User: The target is PTS galactitol transporter subunit IIB, from the Terrabacteria group.

Target sequence: MKTIIVACGGGIATSATTATKINGRLDDMGLSGKAKAEAVDIKSLDMFMNTADLYVSVTPMARGQQEYPIPTVSGIPFLTGIGADQAMQQIVELLKLK

Starting antibody Fv, numbered sequentially along each chain: VH: QVQLQESGPGLVKPSETLSLTCTVSGFPVDKYTWHWVRQAPGKGLEWLGVIAGGGITYYNTPFTSRLTISVDTSKNQFSLKLSSVTAADTAVYYCARQESKLIEHWGQGTLVTVSS VL: EIVLTQSPDFQSVTPKEKVTITCRASQSVLKDLHWYQQKPDQSPKLLIKHASELASGIPSRFSGSGSGTDFTLTINSLEAEDAATYYCQQIYSAQVTFGQGTKLEIK

The two are predicted to dock like this:
């Protein structure tokens, strides 16, 4: 089971919405048994870096952009609905779910 | 049916800021996703950007340094500001409401001419 | 950026004939390719969704097909009111793009 963590500087509600949308797409693709997205508080992000497989960021990454030890994908497409297919294909590829 | 109406100055001088407002009827502006698209005379459609609930924006890459899209919930409007305009920014500007993930409900468009 | 290239740019057509317009994407957009119709002095109108699904109120003489990079819009029996410019659009990427347009005129 691959773990996707979602964090947003704007609050946990935005991260929870994003995680729900990612999990819905995993279900639609028949991948819900292979990966799961969970929203976490941005202040706790470092605690999850040793156990998570991929980070979905719902914050502007330009200022203070840090390289994390795991792959990172923008979550903004899941909030607008535009570009979400491309973002989801990136997640599937990075996690090697197919 | 959603009514969307673009408004703003029809003439803007070069180097100034183009400012447009889209007035929305029938849908709370803060609960839907809105787009700006423009069309230079005789040319094709060019997507400018989107604003979603919570104020989350995403802009077409060439415009990221000059474009601001914002929402005013008290007036049920969203707006576009494009700074440092040139003649190349002369176009009909459309506001539109997203339905599902498709740009489906369009305003009538307003022509903005950039000229001395 | 995903570039959409339409063909032809312009076509003069006779009523009742079949018209085919193509759209080629610079990379796969799956079925996230949509078609718009724009009549002179009017706003664009959604015509085809997800490559092949007719939008509400669109006549059945319109159809779309394709997946990946190659897409086709077909008008099976052209009517005079179909004189317009047609645009393909992709939203597979967060950078939304349109094709350059195909203008149809009646002979």

Advisor: All structures and binding outcomes here are computed predictions, and none has been measured.

User: Light-chain Tyr92, in CDR-L3, rests against target Asp85 and Gln86. What does Tyr92→Thr do?

Advisor: The mutant is predicted to bind far more weakly than the start. It has no reliable placement on the target, perhaps because threonine is too short to cover the helical surface that the ring covers.

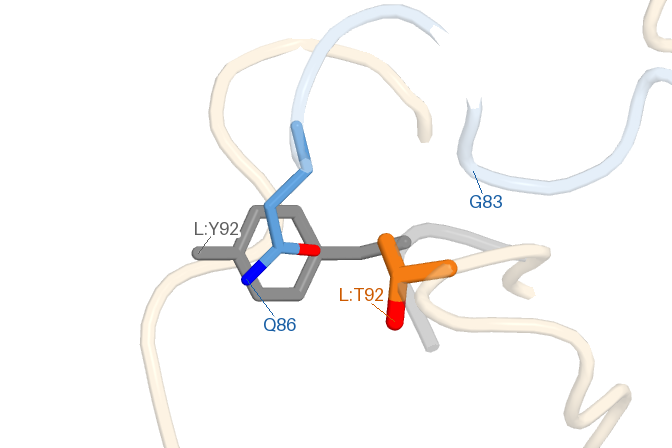
Light-chain Tyr92→Thr, with the old side chain in gray, the new one in orange, and target Gly83 and Gln86 in blue. Only one of the repeated predictions is pictured each time, with dashes for its possible hydrogen bonds; some don't hold up in repeat predictions, and the text doesn't count them.

User: How about light-chain Tyr92→Phe, at the same contact with target Asp85 and Gln86?

Advisor: Predicted binding is essentially unchanged, so the start remains the running best. Phenylalanine lies against target Asp85, Gln86 and Gln89, which suggests that the ring matters more here than the hydroxyl.

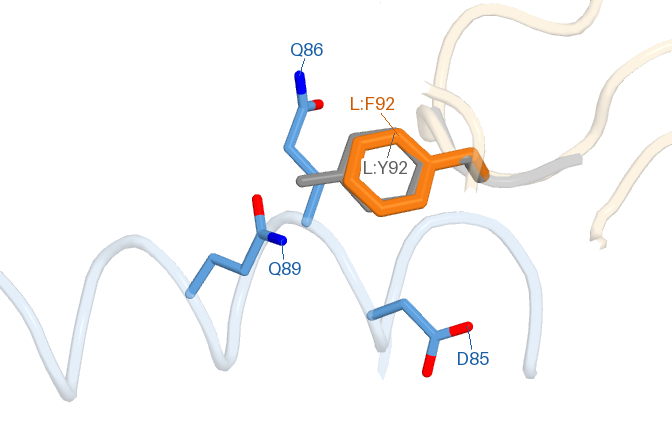
Light-chain Tyr92→Phe with target Asp85, Gln86 and Gln89.

User: Next door, light-chain Ser93 grazes target Ile82, Gly83 and Gln86. What happens with Ser93→Arg?

Advisor: Predicted affinity falls sharply, and the antibody's position becomes uncertain. A long, charged side chain may not fit where serine sits so close to the target.

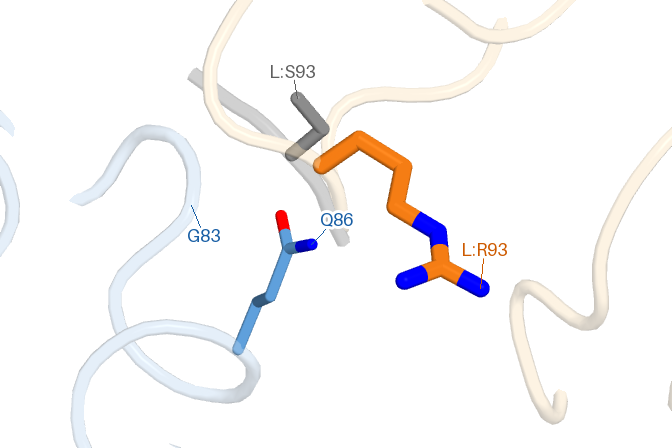
Light-chain Ser93→Arg beside target Gly83 and Gln86.

User: What if light-chain Tyr92→Ser replaces the ring lying on target Asp85 and Gln86?

Advisor: Predicted binding is greatly reduced, and no dependable complex emerges. As with threonine, a hydroxyl on a short side chain seems no substitute for a broad aromatic face.

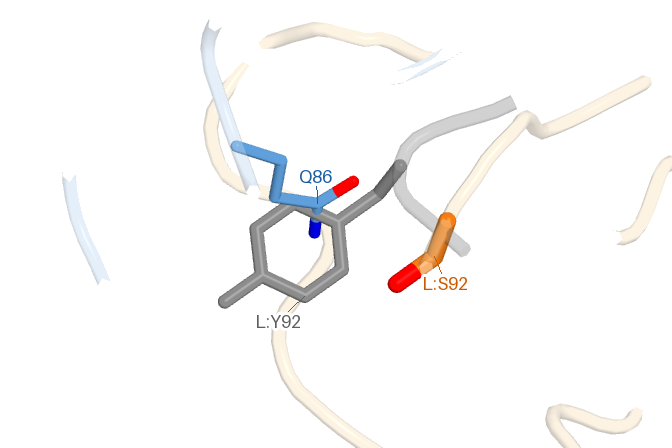
Light-chain Tyr92→Ser, shown with target Gln86.

User: Heavy-chain Val50, in CDR-H2, just brushes target Thr80. How does Val50→Thr fare?

Advisor: It is predicted to bind much more weakly, with no settled binding arrangement. The side chains are similar in shape, so the cost may come from putting a hydroxyl in a nonpolar spot. The faint target contact alone does not explain it.

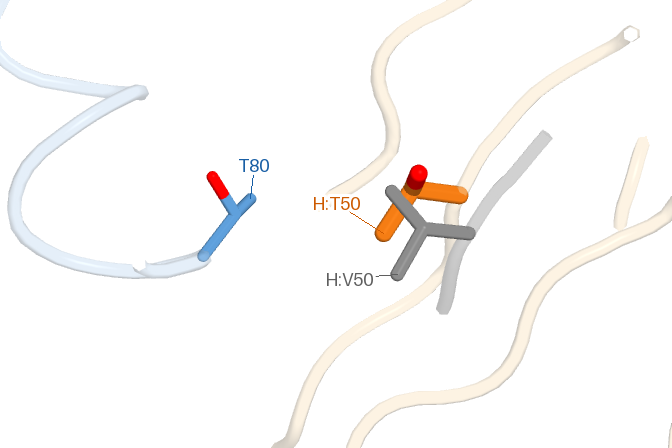
Heavy-chain Val50→Thr with target Thr80.

User: Heavy-chain Tyr58, also in CDR-H2, has no lasting contact with the target. What about Tyr58→Ser?

Advisor: Predicted affinity rises, and this mutant becomes the running best. Serine only skims target Ile76, but contacts appear elsewhere: heavy-chain His35 meets target Ile82, heavy-chain Ala52 meets target Thr80, and the backbones of light-chain Tyr92 and target Gln86 form a hydrogen bond. Removing the bulky ring may let the antibody settle closer.

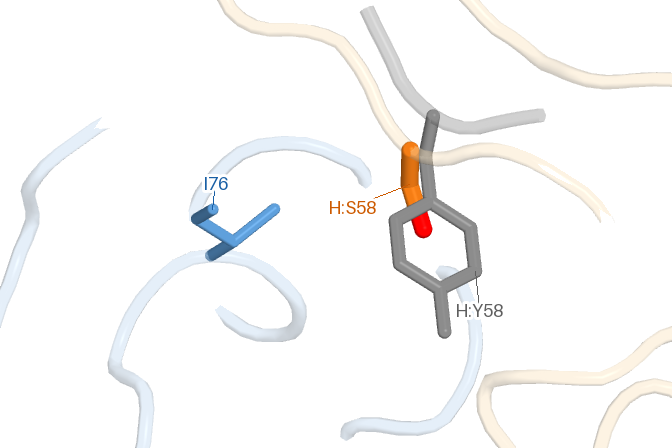
Heavy-chain Tyr58→Ser beside target Ile76.

User: With that carried forward, light-chain Tyr92 lies on target Asp85 and Gln86 and hydrogen-bonds to the Gln86 backbone and to Gln89. What does Tyr92→Val give?

Advisor: Predicted affinity falls far below that of the running best. The complex cannot be modelled with confidence. Valine is hydrophobic, but it probably lacks the ring's reach and flat surface.

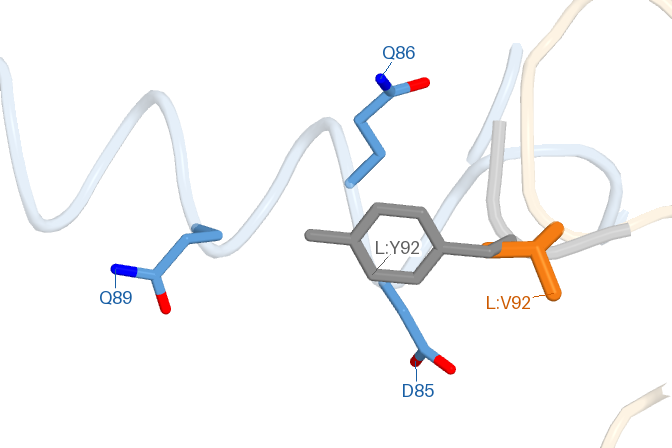
Light-chain Tyr92→Val with target Asp85, Gln86 and Gln89.

User: In CDR-H3, heavy-chain Gln98 hydrogen-bonds to the backbone of target Thr80. What follows from Gln98→His?

Advisor: Predicted binding is severely reduced. The antibody sits differently, with the histidine against target Ser44 and Met47. Its rigid ring probably cannot reproduce the hydrogen bond made by the more flexible glutamine, which may help hold the original orientation.

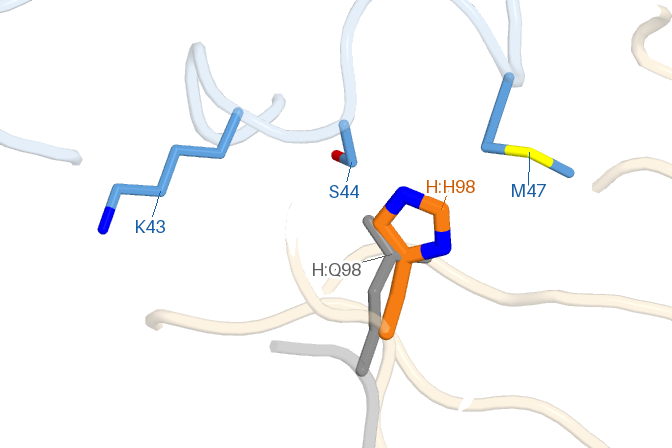
Heavy-chain Gln98→His with target Lys43, Ser44 and Met47, the old binder overlaid on the new pose.

User: Heavy-chain Ser100, in the same loop, does not consistently touch the target. Does Ser100→Glu matter?

Advisor: Predicted affinity stays about level, and the replacement is not kept. Glutamate makes no regular contact either, so its charge presumably has little to act on.

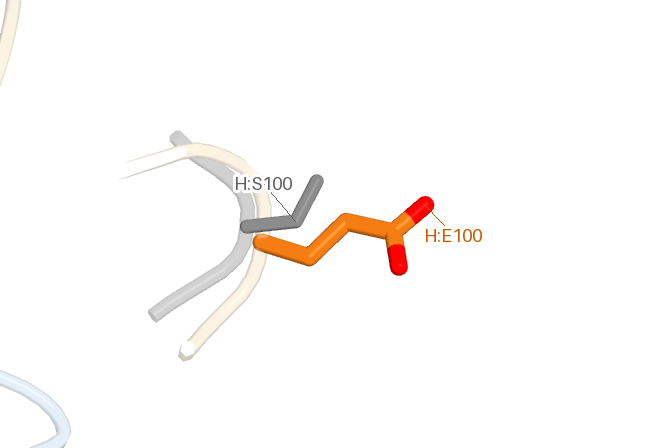
Heavy-chain Ser100→Glu, with no target residue near enough to draw.

User: And heavy-chain Gly53→Pro, at a CDR-H2 position that also lacks a stable target contact?

Advisor: This mutant is predicted to bind more tightly and becomes the running best, keeping heavy-chain Ser58. Proline does not engage the target either, so contacts do not explain the gain. It may stiffen the loop in a shape suited to binding.

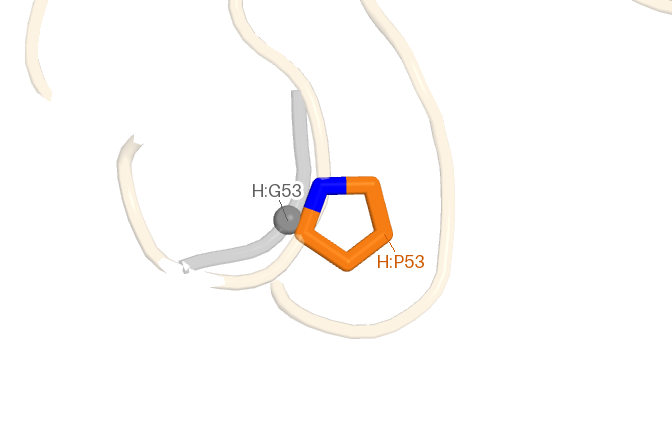
Heavy-chain Gly53→Pro, with no target residue within drawing range.

User: Nearby in CDR-H2, heavy-chain Ile56 nestles against target Ile76 and Leu79. What is the effect of Ile56→Ser?

Advisor: Predicted affinity falls, so isoleucine stays. Serine makes only glancing contact with target Cys8, Val58, Ile76 and Leu79, and heavy-chain Ala52 loses its packing against target Thr80. This hydrophobic patch appears to need a sizeable nonpolar partner.

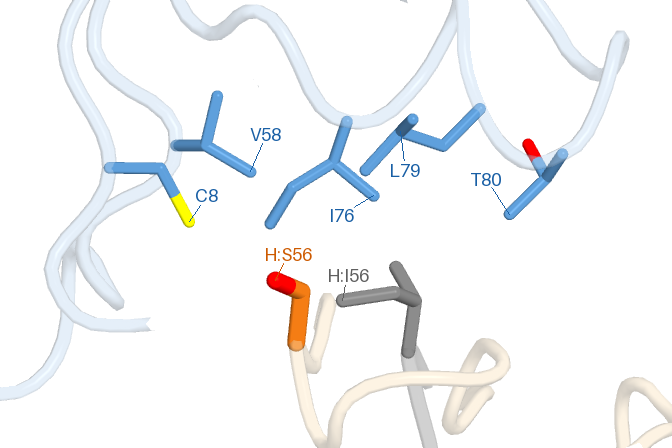
Heavy-chain Ile56→Ser with target Cys8, Val58, Ile76, Leu79 and Thr80.

User: Light-chain Leu30, in CDR-L1, has no persistent target contact. How does Leu30→Gly compare?

Advisor: Predicted binding is much the same, and the running best keeps leucine. Glycine has no regular partner on the target either, so the side chain seems to contribute little in this design.

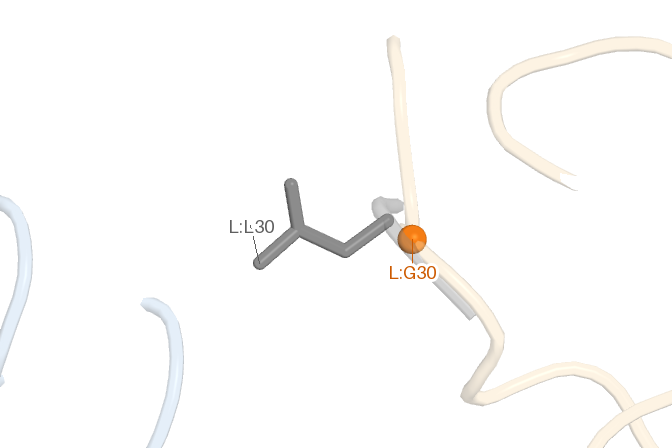
Light-chain Leu30→Gly, with no target residue close enough to show.

User: What about light-chain Tyr92→Arg, where the tyrosine covers target Asp85 and Gln86 and hydrogen-bonds to the Gln86 backbone and Gln89?

Advisor: The mutant is predicted to bind far more weakly. Arginine merely grazes target Gly83, Asp85 and Gln86, without those hydrogen bonds. Heavy-chain Val50 gains contact with target Ile82, and heavy-chain Lys101 forms a salt bridge with target Asp85, but these apparently cannot make up for the ring.

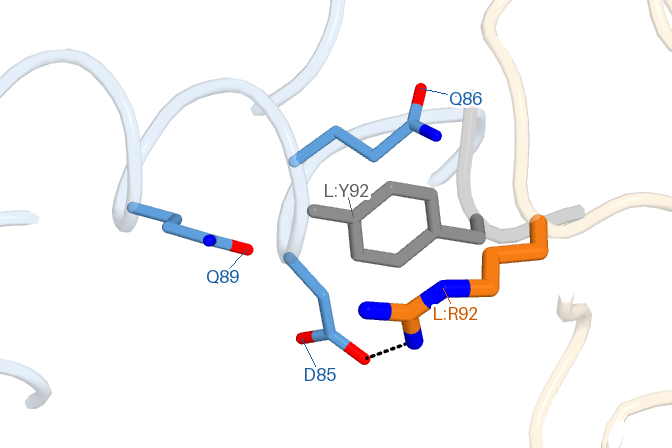
Light-chain Tyr92→Arg beside target Asp85, Gln86 and Gln89.

User: Light-chain Ala94, in CDR-L3, lightly touches target Ile82, Gly83 and Gln86. What comes of Ala94→Ser?

Advisor: Predicted affinity hardly moves, and alanine is retained. Serine brushes the same residues, suggesting room for a small hydroxyl but no particular use for it.

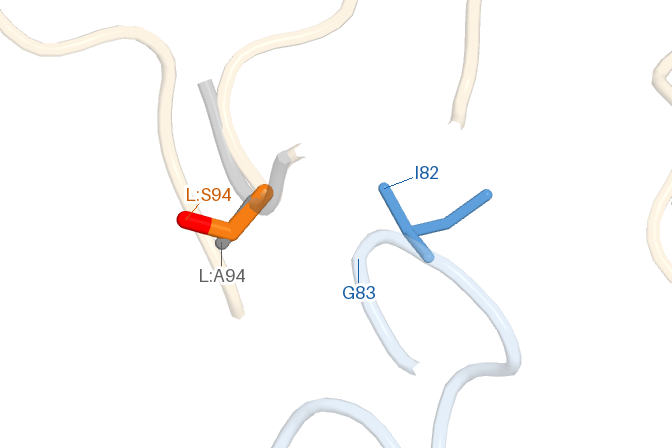
Light-chain Ala94→Ser with target Ile82 and Gly83.

User: In the running best, heavy-chain Lys101 of CDR-H3 sits near target Arg25, another positive charge. What does Lys101→Ala do?

Advisor: It leaves predicted binding about unchanged and is not carried forward. Alanine makes slight contact with target Gly81 and Ile82. Either the repulsion is mild, or relieving it is offset by losing the long side chain.

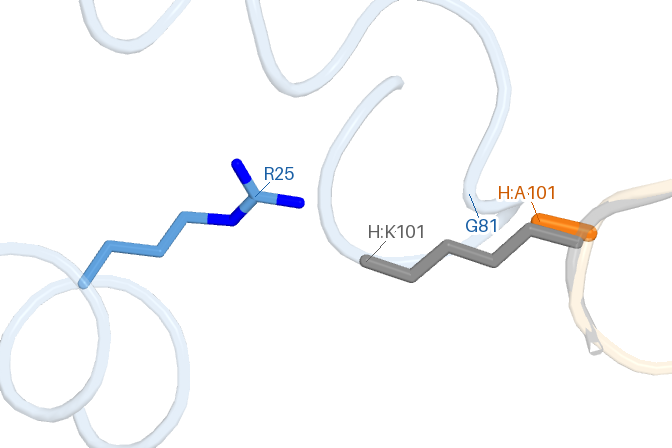
Heavy-chain Lys101→Ala with target Arg25 and Gly81.

User: How does light-chain Tyr92→Asn fare, given the tyrosine's contacts with target Asp85, Gln86 and Gln89?

Advisor: Predicted affinity falls steeply, leaving no well-defined placement. Asparagine can form hydrogen bonds, but it likely offers too little surface to stand in for an aromatic ring.

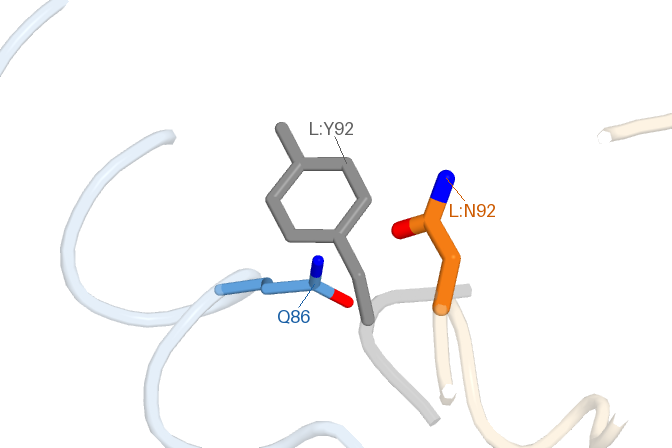
Light-chain Tyr92→Asn, shown with target Gln86.

User: Light-chain Ile91, in CDR-L3, presses against target Ile82, and its backbone hydrogen-bonds to that of target Gly83. What happens with Ile91→Asn?

Advisor: Predicted binding is improved, making this mutant the running best. Asparagine preserves the packing and the backbone bond, while light-chain Leu30 now rests against target Asp85. Losing the branch next to the backbone may let the light-chain loops sit more snugly, though the contacts do not establish that.

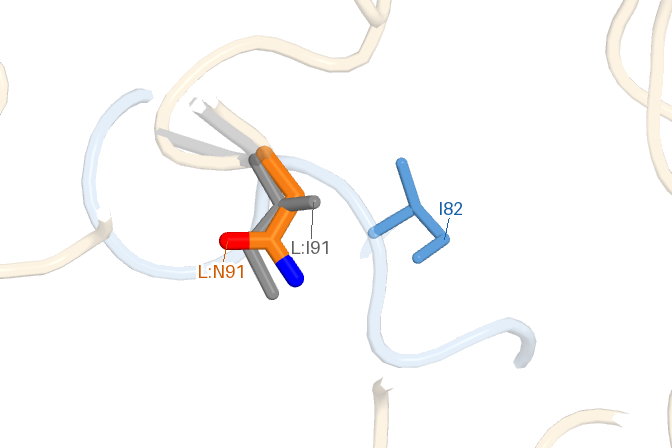
Light-chain Ile91→Asn beside target Ile82.

User: Which design is best overall?

Advisor: It combines heavy-chain Tyr58→Ser/Gly53→Pro with light-chain Ile91→Asn. It is predicted to bind far more tightly than the start, and its interface is modelled with confidence.

Its sequence: VH: QVQLQESGPGLVKPSETLSLTCTVSGFPVDKYTWHWVRQAPGKGLEWLGVIAPGGITSYNTPFTSRLTISVDTSKNQFSLKLSSVTAADTAVYYCARQESKLIEHWGQGTLVTVSS VL: EIVLTQSPDFQSVTPKEKVTITCRASQSVLKDLHWYQQKPDQSPKLLIKHASELASGIPSRFSGSGSGTDFTLTINSLEAEDAATYYCQQNYSAQVTFGQGTKLEIK

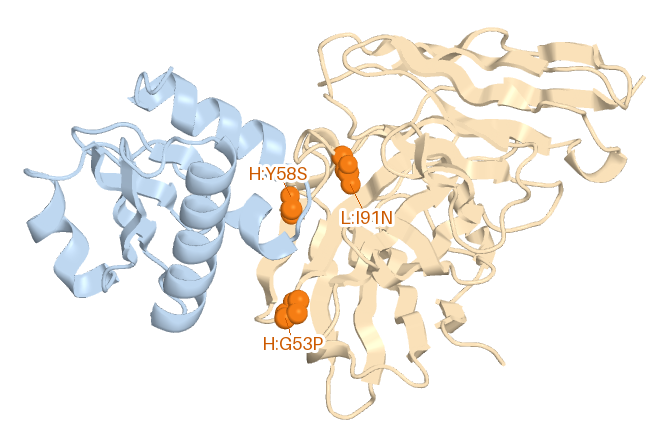
The whole final complex, with the target in pale blue, the binder in pale orange, and side chains that differ from the start as orange spheres.

User: What does this target want from a binder?

Advisor: The predictions favor a binder that grips the target's Gly81 to Gly83 loop and the helical residues on either side. The clearest preference is for an aromatic ring at light-chain position 92, over target Asp85 and Gln86. Phenylalanine matches tyrosine in the starting design, whereas threonine, serine, valine, asparagine and arginine all sharply reduce predicted binding.

On the heavy chain, they favor nonpolar Ile56 against target Ile76 and Leu79, nonpolar Val50 beside target Thr80, and Gln98 to hydrogen-bond with the backbone of that same threonine. Target Ile82 is held by heavy-chain His35 and light-chain Asn91, the latter also bonding backbone to backbone with target Gly83.

The predicted gains seem to come from how the loops sit, with a small serine at heavy-chain position 58, proline at heavy-chain position 53 and asparagine at light-chain position 91. Charge changes at heavy-chain positions 100 and 101 make little difference. The predictions argue against losing the light-chain ring at 92, making heavy-chain positions 50 or 56 polar, placing histidine at heavy-chain position 98, or putting bulky arginine at light-chain position 93, where the final design's serine hydrogen-bonds to target Gln86.